# Designing a minibinder against an AhpD family protein

The target is an alkylhydroperoxidase AhpD family core domain-containing protein from Amycolatopsis xylanica, possibly one domain of the full protein. The binding site is a mostly helical surface that mixes hydrophobic and charged side chains.

Target sequence: MNKRIQLTPGTPGPYKAMLALSAEVHSYAENAGLGKLTVELVKLRASQMNGCAFCLDMHSHETLKLGEDPRRIFVLDGWRETELFSDEERAALALTEEITRIGETQSVSDAVYAEATSVLTEDQYRAVAWLAVVINSFNRLAVTSHKPLPRKA

Starting design, a 65-residue minibinder: ESYSEVILKYLEKKEKEAKERGEPVAKVLKQKAKHYGKEAKYEMDEEDKKVFEKLLKELDKEINQ

The two are predicted to dock like this:
């Protein structure tokens, strides 16, 4: 894989500001009562869809530290085909997928919006949407720059 | 500017905001520091990591006391 100019290790002010934004969004999600594993599933799913190996490696490690069942990670791409994910998790995943695809579809469907808001509280819905936007932003930086995988967390 | 310097400035601002809102300051700061550290840990050098670990320990002491 060809080396590229890195967009994060160069320590520009924008990246450090993004980390602060991410900390705010994660704090919001925690305060909204969104499940810790749900937060990690949002990040893993977006990272799968965007092909971000750096983000997949990082967030797989983090969710395992939280006690995640590795099989849920292995089958995540097929989450609709199983009953391994709760209603909260399924609502978050569906919303995350459509937010991630906005560049292709130019929409988040009324059906997914309605399901998300029927299952999630207003604050939980806000948290999922912001998490999805933030992780997609990190995914884009890493994929664009061919960000190297970390050797160890 | 190092990551440890950035986190300390960020937390100084959040401390002021938490006080203004009447929120439990040490708990708020630990929550934000924890999330920042998870995102930044792959970028931090050993000196940053030491500062960050010390910060989290001090916040834990304040919360648990």

All structures and binding outcomes described here come from computation rather than experiment.

The site runs along a target helix, where Leu19, Ala20 and Ala23 form a nonpolar patch flanked by Lys16, Glu24, Ser27, Glu30 and Asn31. Target Phe54 and Met58 offer another nonpolar patch. The starting binder presents its first two helices, with Tyr10 and Tyr36 on the first patch and Tyr42 on the second.

## 1. Gln31Arg, Lys32Leu, Ala40Leu

With Gln31Arg, Lys32Leu and Ala40Leu, all in helix 2, the variant is expected to be a much weaker binder than the starting design. Binder Gln31 originally hydrogen-bonds to target Glu30 and Asn31, binder Lys32 forms a salt bridge with target Glu24, and binder Ala40 grazes target Leu19. The variant has no reliable modelled placement. Disrupted polar pairing may contribute, but the substitutions cannot be separated.

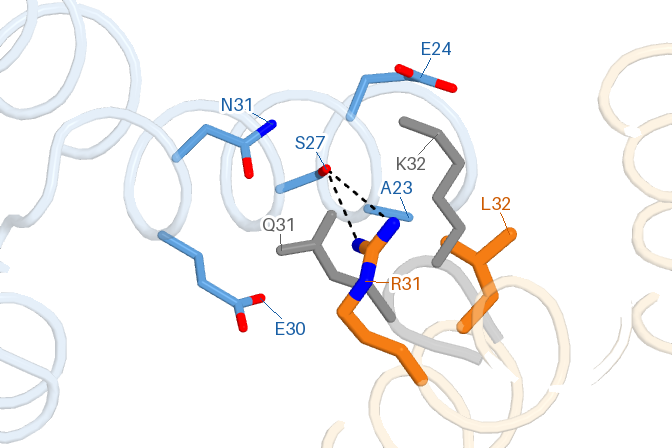
Gln31Arg and Lys32Leu near target Glu24, Ser27, Glu30 and Asn31, with old side chains gray, new ones orange and target residues blue. These views use one predicted model apiece and draw its polar contacts as dashes; the text goes by what most predictions agree on, which may be fewer bonds.

## 2. Glu39Gln

Glu39Gln in helix 2 is expected to leave binding about unchanged, so the starting design stays. The glutamate rests against target Leu19 and Ser22, and the glutamine against target Leu19 and Phe138. Binder Lys32 and Tyr36 gain packing with target Glu24 and Ala23, respectively. The negative charge appears dispensable when the side chain keeps a similar shape.

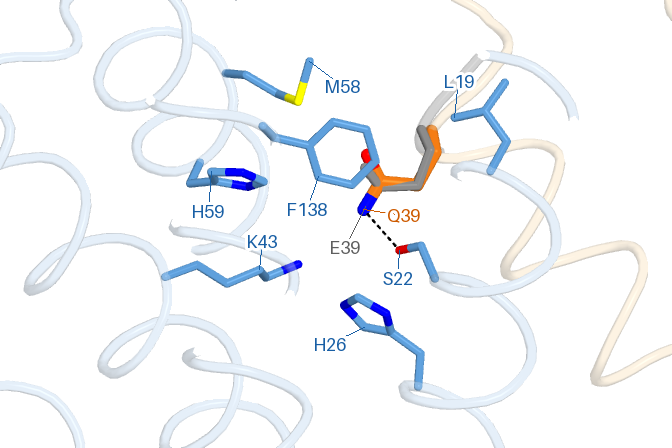
Glu39Gln among target Leu19, Ser22, His26, Met58 and Phe138.

## 3. Glu1Leu, Lys14Ala

A much weaker binder is expected from Glu1Leu with Lys14Ala. At the binder's N-terminus, Glu1 makes a backbone hydrogen bond with target Lys16, while Lys14 in binder helix 1 forms a salt bridge with target Glu24. Alanine cannot supply that charge pairing, a possible cause, although the variant's position is too uncertain to read its contacts.

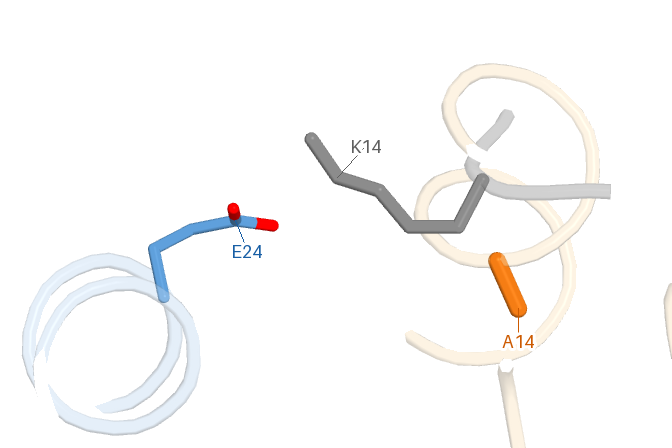
Lys14Ala beside target Glu24, with the variant overlaid on the earlier design's pose.

## 4. Gln31Leu

The Gln31Leu variant is expected to be a far weaker binder, and it finds no dependable position on the target. Leucine is close to glutamine in size but cannot hydrogen-bond to target Glu30 and Asn31. Since nothing else is substituted, this suggests that the polar end of the site needs a polar partner.

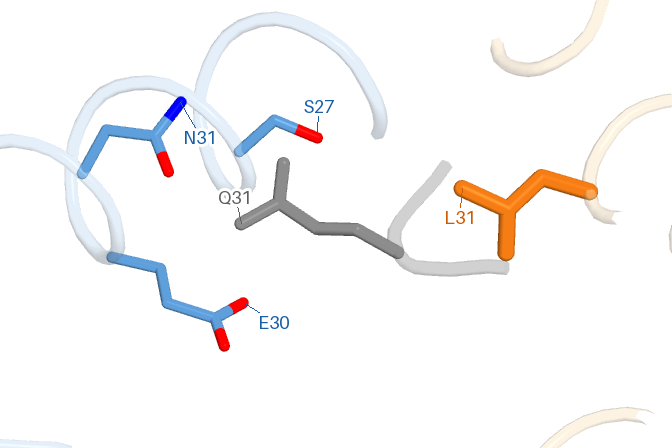
Gln31Leu overlaid on the earlier pose, near target Ser27, Glu30 and Asn31.

## 5. Lys13Val

With Lys13Val in helix 1, the variant is expected to be a stronger binder and becomes the best design so far. Neither side chain touches the target consistently. Binder Lys32 and Tyr36 gain packing with target Glu24 and Ala23, but variant 2 makes the same gains without benefit, so the contacts do not explain the result.

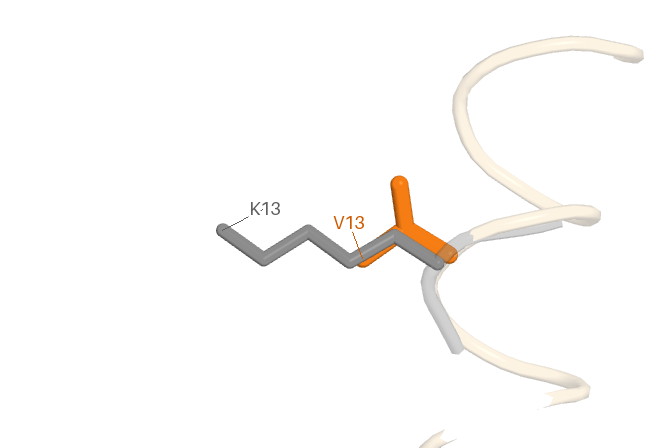
Lys13Val, with no target residue close enough to draw.

## 6. Tyr10Gln, Glu20Lys, Glu39Leu, Lys41Ala

Combining Tyr10Gln, Glu20Lys, Glu39Leu and Lys41Ala is expected to give a much weaker binder than variant 5. Beforehand, binder Tyr10 covers target Ala20 and Ala23 and hydrogen-bonds to target Glu24, while binder Glu39 touches target Leu19 and Phe138. Binder Lys41 sits near the like-charged target Lys65, and binder Glu20 has no lasting contact. No trustworthy complex emerges. Losing the tyrosine ring over the alanines is one plausible cause among several.

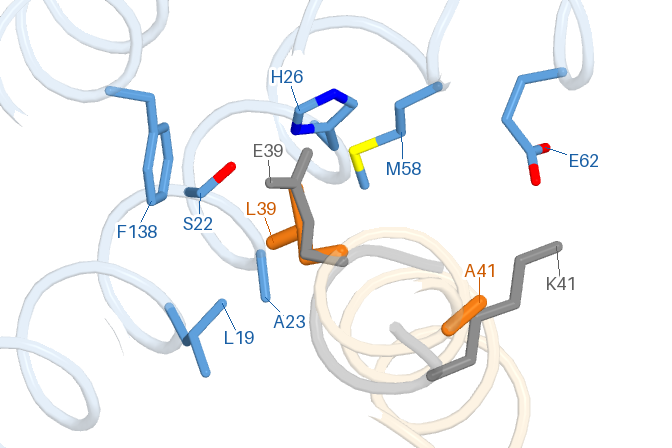
Glu39Leu and Lys41Ala near target Leu19, Ser22, Met58, Glu62 and Phe138.

## 7. Lys32Leu, Glu39Lys, Lys41Arg

The variant carrying Lys32Leu, Glu39Lys and Lys41Arg in helix 2 is expected to be a far weaker binder. Its placement is unresolved, leaving only chemistry as a guide. Leucine cannot keep the salt bridge to target Glu24, Glu39Lys reverses a charge beside target Leu19 and Phe138, and arginine retains a positive charge near target Lys65. Any of these could contribute.

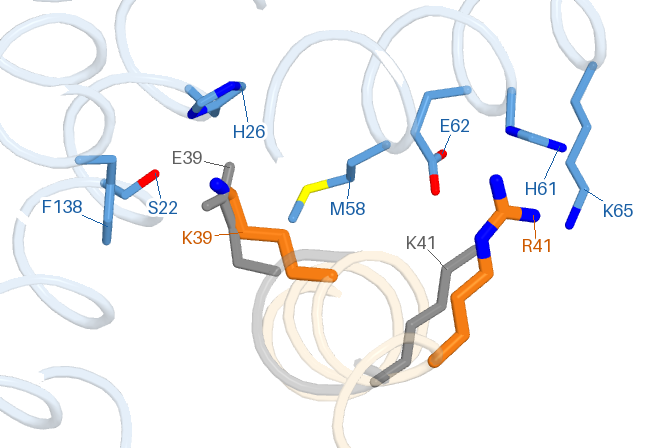
Glu39Lys and Lys41Arg near target Ser22, Met58, Glu62, Lys65 and Phe138.

## 8. Val6Ala, Lys32Tyr

A stronger binder is expected from Val6Ala with Lys32Tyr, and both are carried forward. In helix 1, alanine keeps valine's contact with target Lys16. The new tyrosine lies against target Glu24 and Ser27, as lysine does, but without the salt bridge, and binder Glu39 loses contact with target Leu19. That salt bridge is therefore not essential. A broad ring may suit this surface, though either substitution could account for the gain.

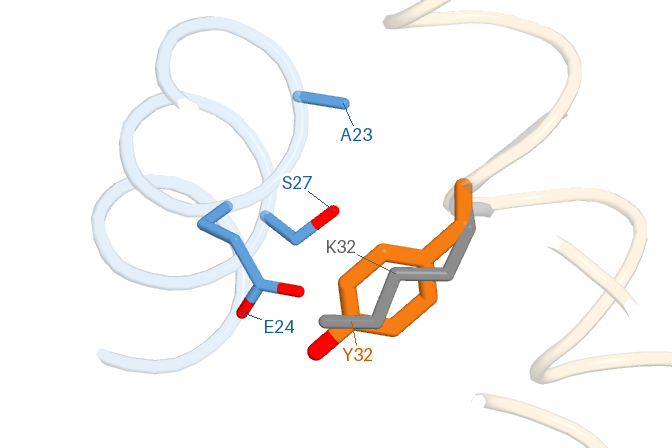
Lys32Tyr beside target Ala23, Glu24 and Ser27.

## 9. Glu15Lys, Phe52Tyr, Glu58Ser

Adding Glu15Lys in helix 1 and Phe52Tyr and Glu58Ser in helix 3 is expected to give a stronger binder, now the best design so far. None of these positions steadily contacts the target, before or after. Binder Tyr36 gains a hydrogen bond to the backbone of target Lys16, while binder Lys38 loses packing with target Glu62. The effect may be indirect, through the fold or the reduced negative charge.

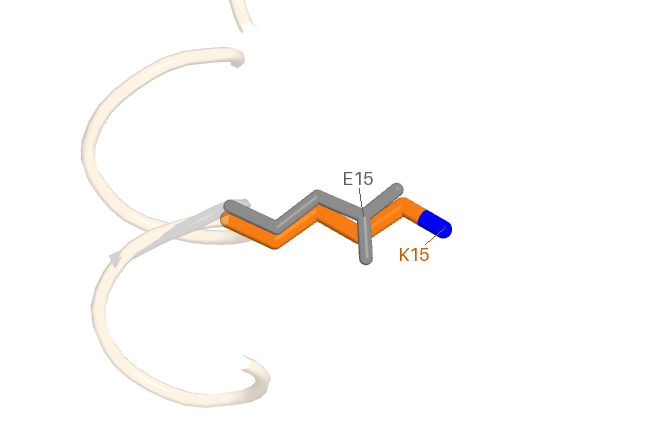
Glu15Lys, with no target residue within drawing range.

## 10. Glu43Gly

Glu43Gly in helix 2 is expected to make a much weaker binder than variant 9. The glutamate leans on target Tyr15 and forms a salt bridge with target Lys147, whereas glycine holds no stable contact. The hydrogen bond from binder Tyr36 to target Lys16 also disappears. Lost packing and charge pairing probably matter, and glycine may loosen the helix too.

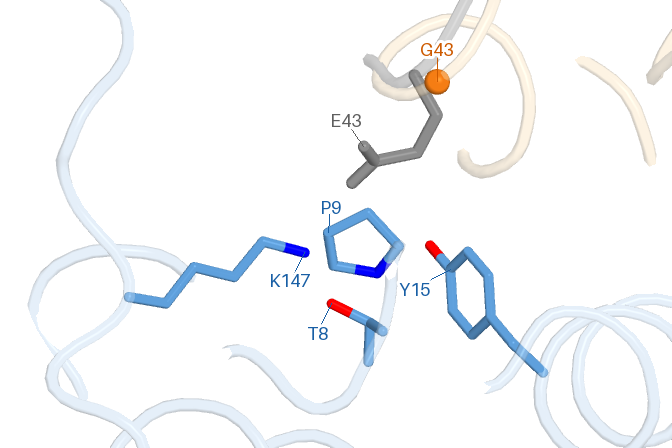
Glu43Gly near target Thr8, Pro9, Tyr15 and Lys147.

## 11. Glu1Lys, Tyr10Phe, Lys14His, His35Leu

With Glu1Lys, Tyr10Phe, Lys14His and His35Leu, the variant is expected to be a far weaker binder, and its bound arrangement is uncertain. The helix 1 substitutions remove the hydroxyl and the dependable positive charge that engage target Glu24. Binder His35 nestles against target Ala23, His26 and Ser27 and makes a hydrogen bond to target Glu30 that leucine cannot. Glu1Lys may also repel target Lys16. The individual costs are unknown.

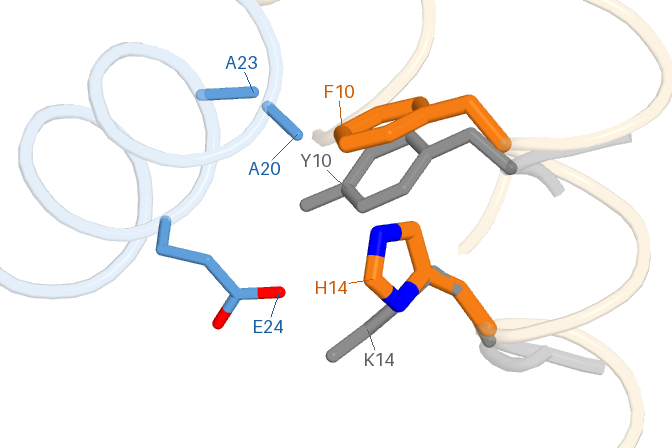
Tyr10Phe and Lys14His overlaid on the earlier pose, near target Ala20, Ala23 and Glu24.

## 12. Glu1Asp, Gln31Arg, Tyr36Phe

Together, Glu1Asp, Gln31Arg and Tyr36Phe are expected to yield a weaker binder. Aspartate preserves the backbone hydrogen bond with target Lys16. Arginine forms a salt bridge with target Glu30 and hydrogen-bonds to target Ser27 and Asn31, and binder Tyr32 also gains a bond to that serine. Phenylalanine stays on target Leu19 and Ala20 but loses target Ala23 and the bond to the target Lys16 backbone. These losses may outweigh the polar gains, though no substitution is isolated.

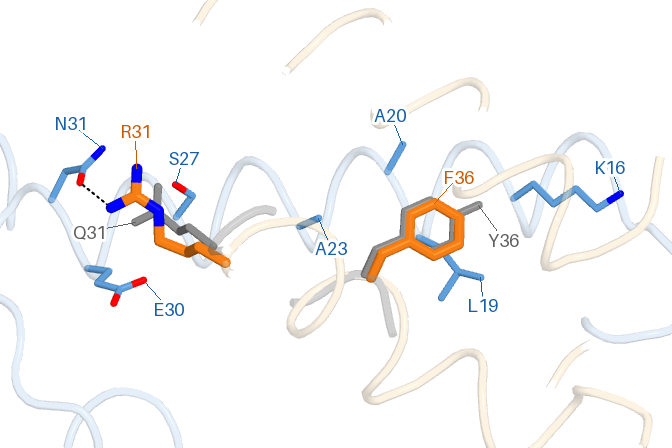
Gln31Arg and Tyr36Phe along target Lys16, Leu19, Ala20, Ala23, Ser27, Glu30 and Asn31.

## 13. Tyr3Leu, Glu23Leu, Tyr42Arg, Glu53Lys

The variant carrying Tyr3Leu, Glu23Leu, Tyr42Arg and Glu53Lys is expected to be a stronger binder and replaces variant 9 as the best design so far. Arginine keeps the tyrosine's packing against target Phe54 and Met58, reaches target Pro150 and forms a salt bridge with target Asp57. Its long stem and charged tip plausibly suit this mixed surface, but cannot be given sole credit.

In helix 1, binder Tyr3 contacts target Tyr15, Lys16 and Leu19, whereas leucine only brushes target Tyr15 and Leu19. Binder positions 23 (loop) and 53 (helix 3) remain off the interface. Elsewhere, binder Glu1 gains a salt bridge with target Lys16, binder Ala40 meets target Leu19, binder Glu39 trades target Met58 for Ser22, and binder Tyr36 loses its hydrogen bond.

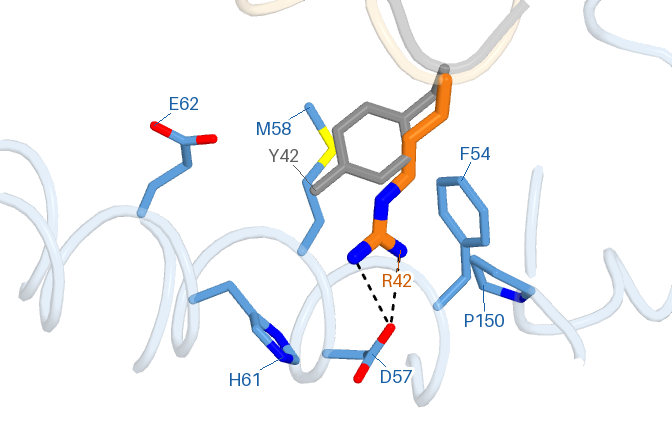
Tyr42Arg among target Phe54, Asp57, Met58 and Pro150.

## 14. Tyr36Leu

Tyr36Leu is expected to produce a much weaker binder than variant 13. Leucine retains target Leu19 and Ala23 but no longer covers target Ala20. Binder Tyr10 and Glu39 also lose packing with target Ala23 and Phe138, respectively. A flat ring seems to span this patch better than a shorter, branched side chain.

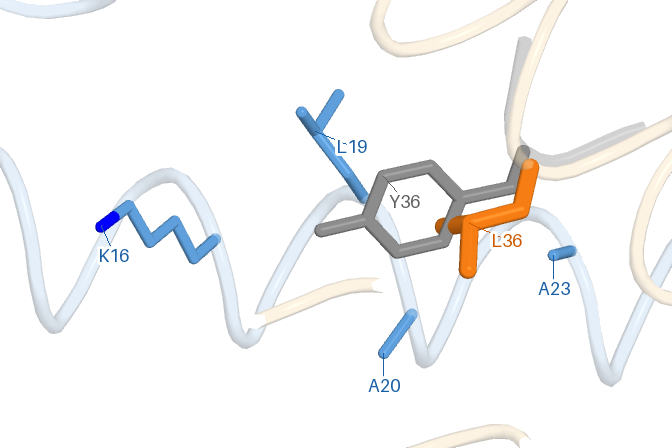
Tyr36Leu beside target Lys16, Leu19, Ala20 and Ala23.

## 15. Leu3Phe

A far weaker binder is expected from Leu3Phe. The ring packs more fully against target Tyr15 and Leu19, yet binder Glu39 loses a hydrogen bond to target Ser22 and its contact with target Phe138. The added bulk may shift the neighbouring interface. Earlier designs accommodate tyrosine here, however, so the contacts give only a partial explanation.

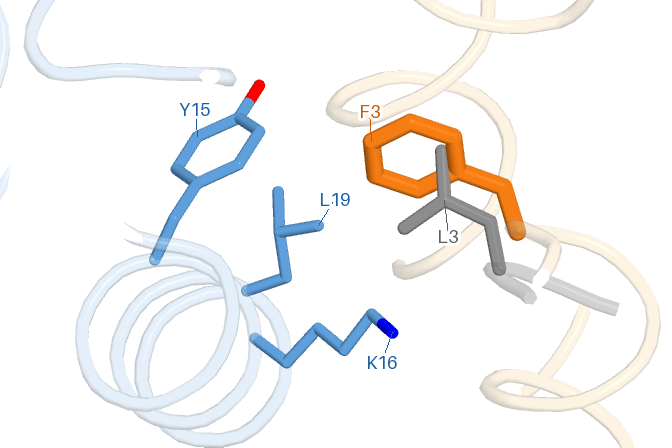
Leu3Phe beside target Tyr15, Lys16 and Leu19.

## 16. Ala6Ser, Lys14Ala, Tyr32Phe, Arg42Ile

With Ala6Ser, Lys14Ala, Tyr32Phe and Arg42Ile, the variant is expected to be a much weaker binder and cannot be placed reliably. Lys14Ala and Arg42Ile remove the salt-bridge partners of target Glu24 and Asp57, a likely cost. Ala6Ser adds a hydroxyl beside target Lys16, and Tyr32Phe removes one near target Glu24 and Ser27, so these may contribute too.

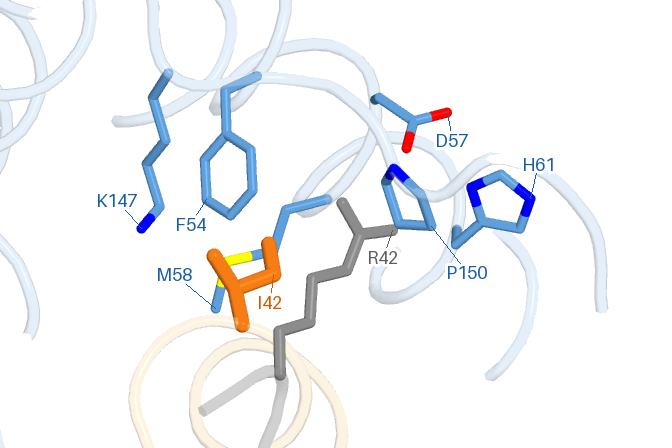
Arg42Ile overlaid on the earlier pose, near target Phe54, Asp57, Met58 and Pro150.

## What the target wants from a binder

The best design overall is variant 13, which is expected to be a much stronger binder than the start. It carries Tyr3Leu, Val6Ala, Lys13Val, Glu15Lys, Glu23Leu, Lys32Tyr, Tyr42Arg, Phe52Tyr, Glu53Lys and Glu58Ser.

Final sequence: ESLSEAILKYLEVKKKEAKERGLPVAKVLKQYAKHYGKEAKREMDEEDKKVYKKLLKSLDKEINQ

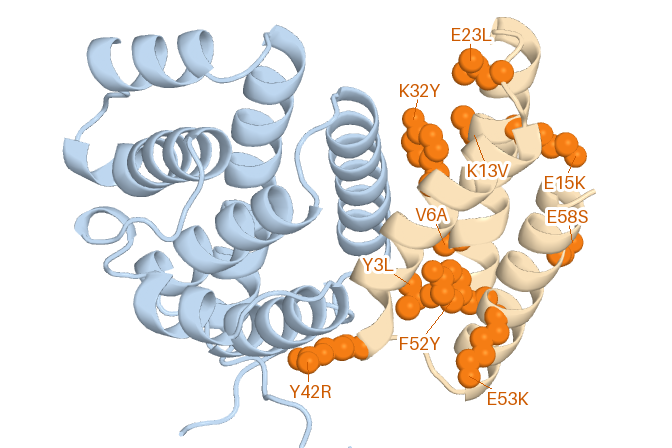
The whole final complex, with the target pale blue, the binder pale orange and side chains that differ from the start as orange spheres.

The predictions favor aromatic cover along the target helix: binder Tyr10 and Tyr36 over target Leu19, Ala20 and Ala23, with binder Tyr32 against target Glu24 and Ser27. Around this centre they favor matched polar groups. Binder Gln31 and His35 hydrogen-bond to target Glu30, while binder Glu1, Lys14, Arg42 and Glu43 pair with target Lys16, Glu24, Asp57 and Lys147, respectively. Binder position 39 accepts glutamate or glutamine, at least in the starting design.

Single substitutions give the clearest guidance. They argue against leucine at binder positions 31 and 36, glycine at 43 and phenylalanine at 3, and for valine at 13, away from the interface. The other preferences rest on contacts and grouped substitutions and are less certain. Overall, the predictions favor keeping broad rings on the nonpolar centre and complementary polar side chains around its rim.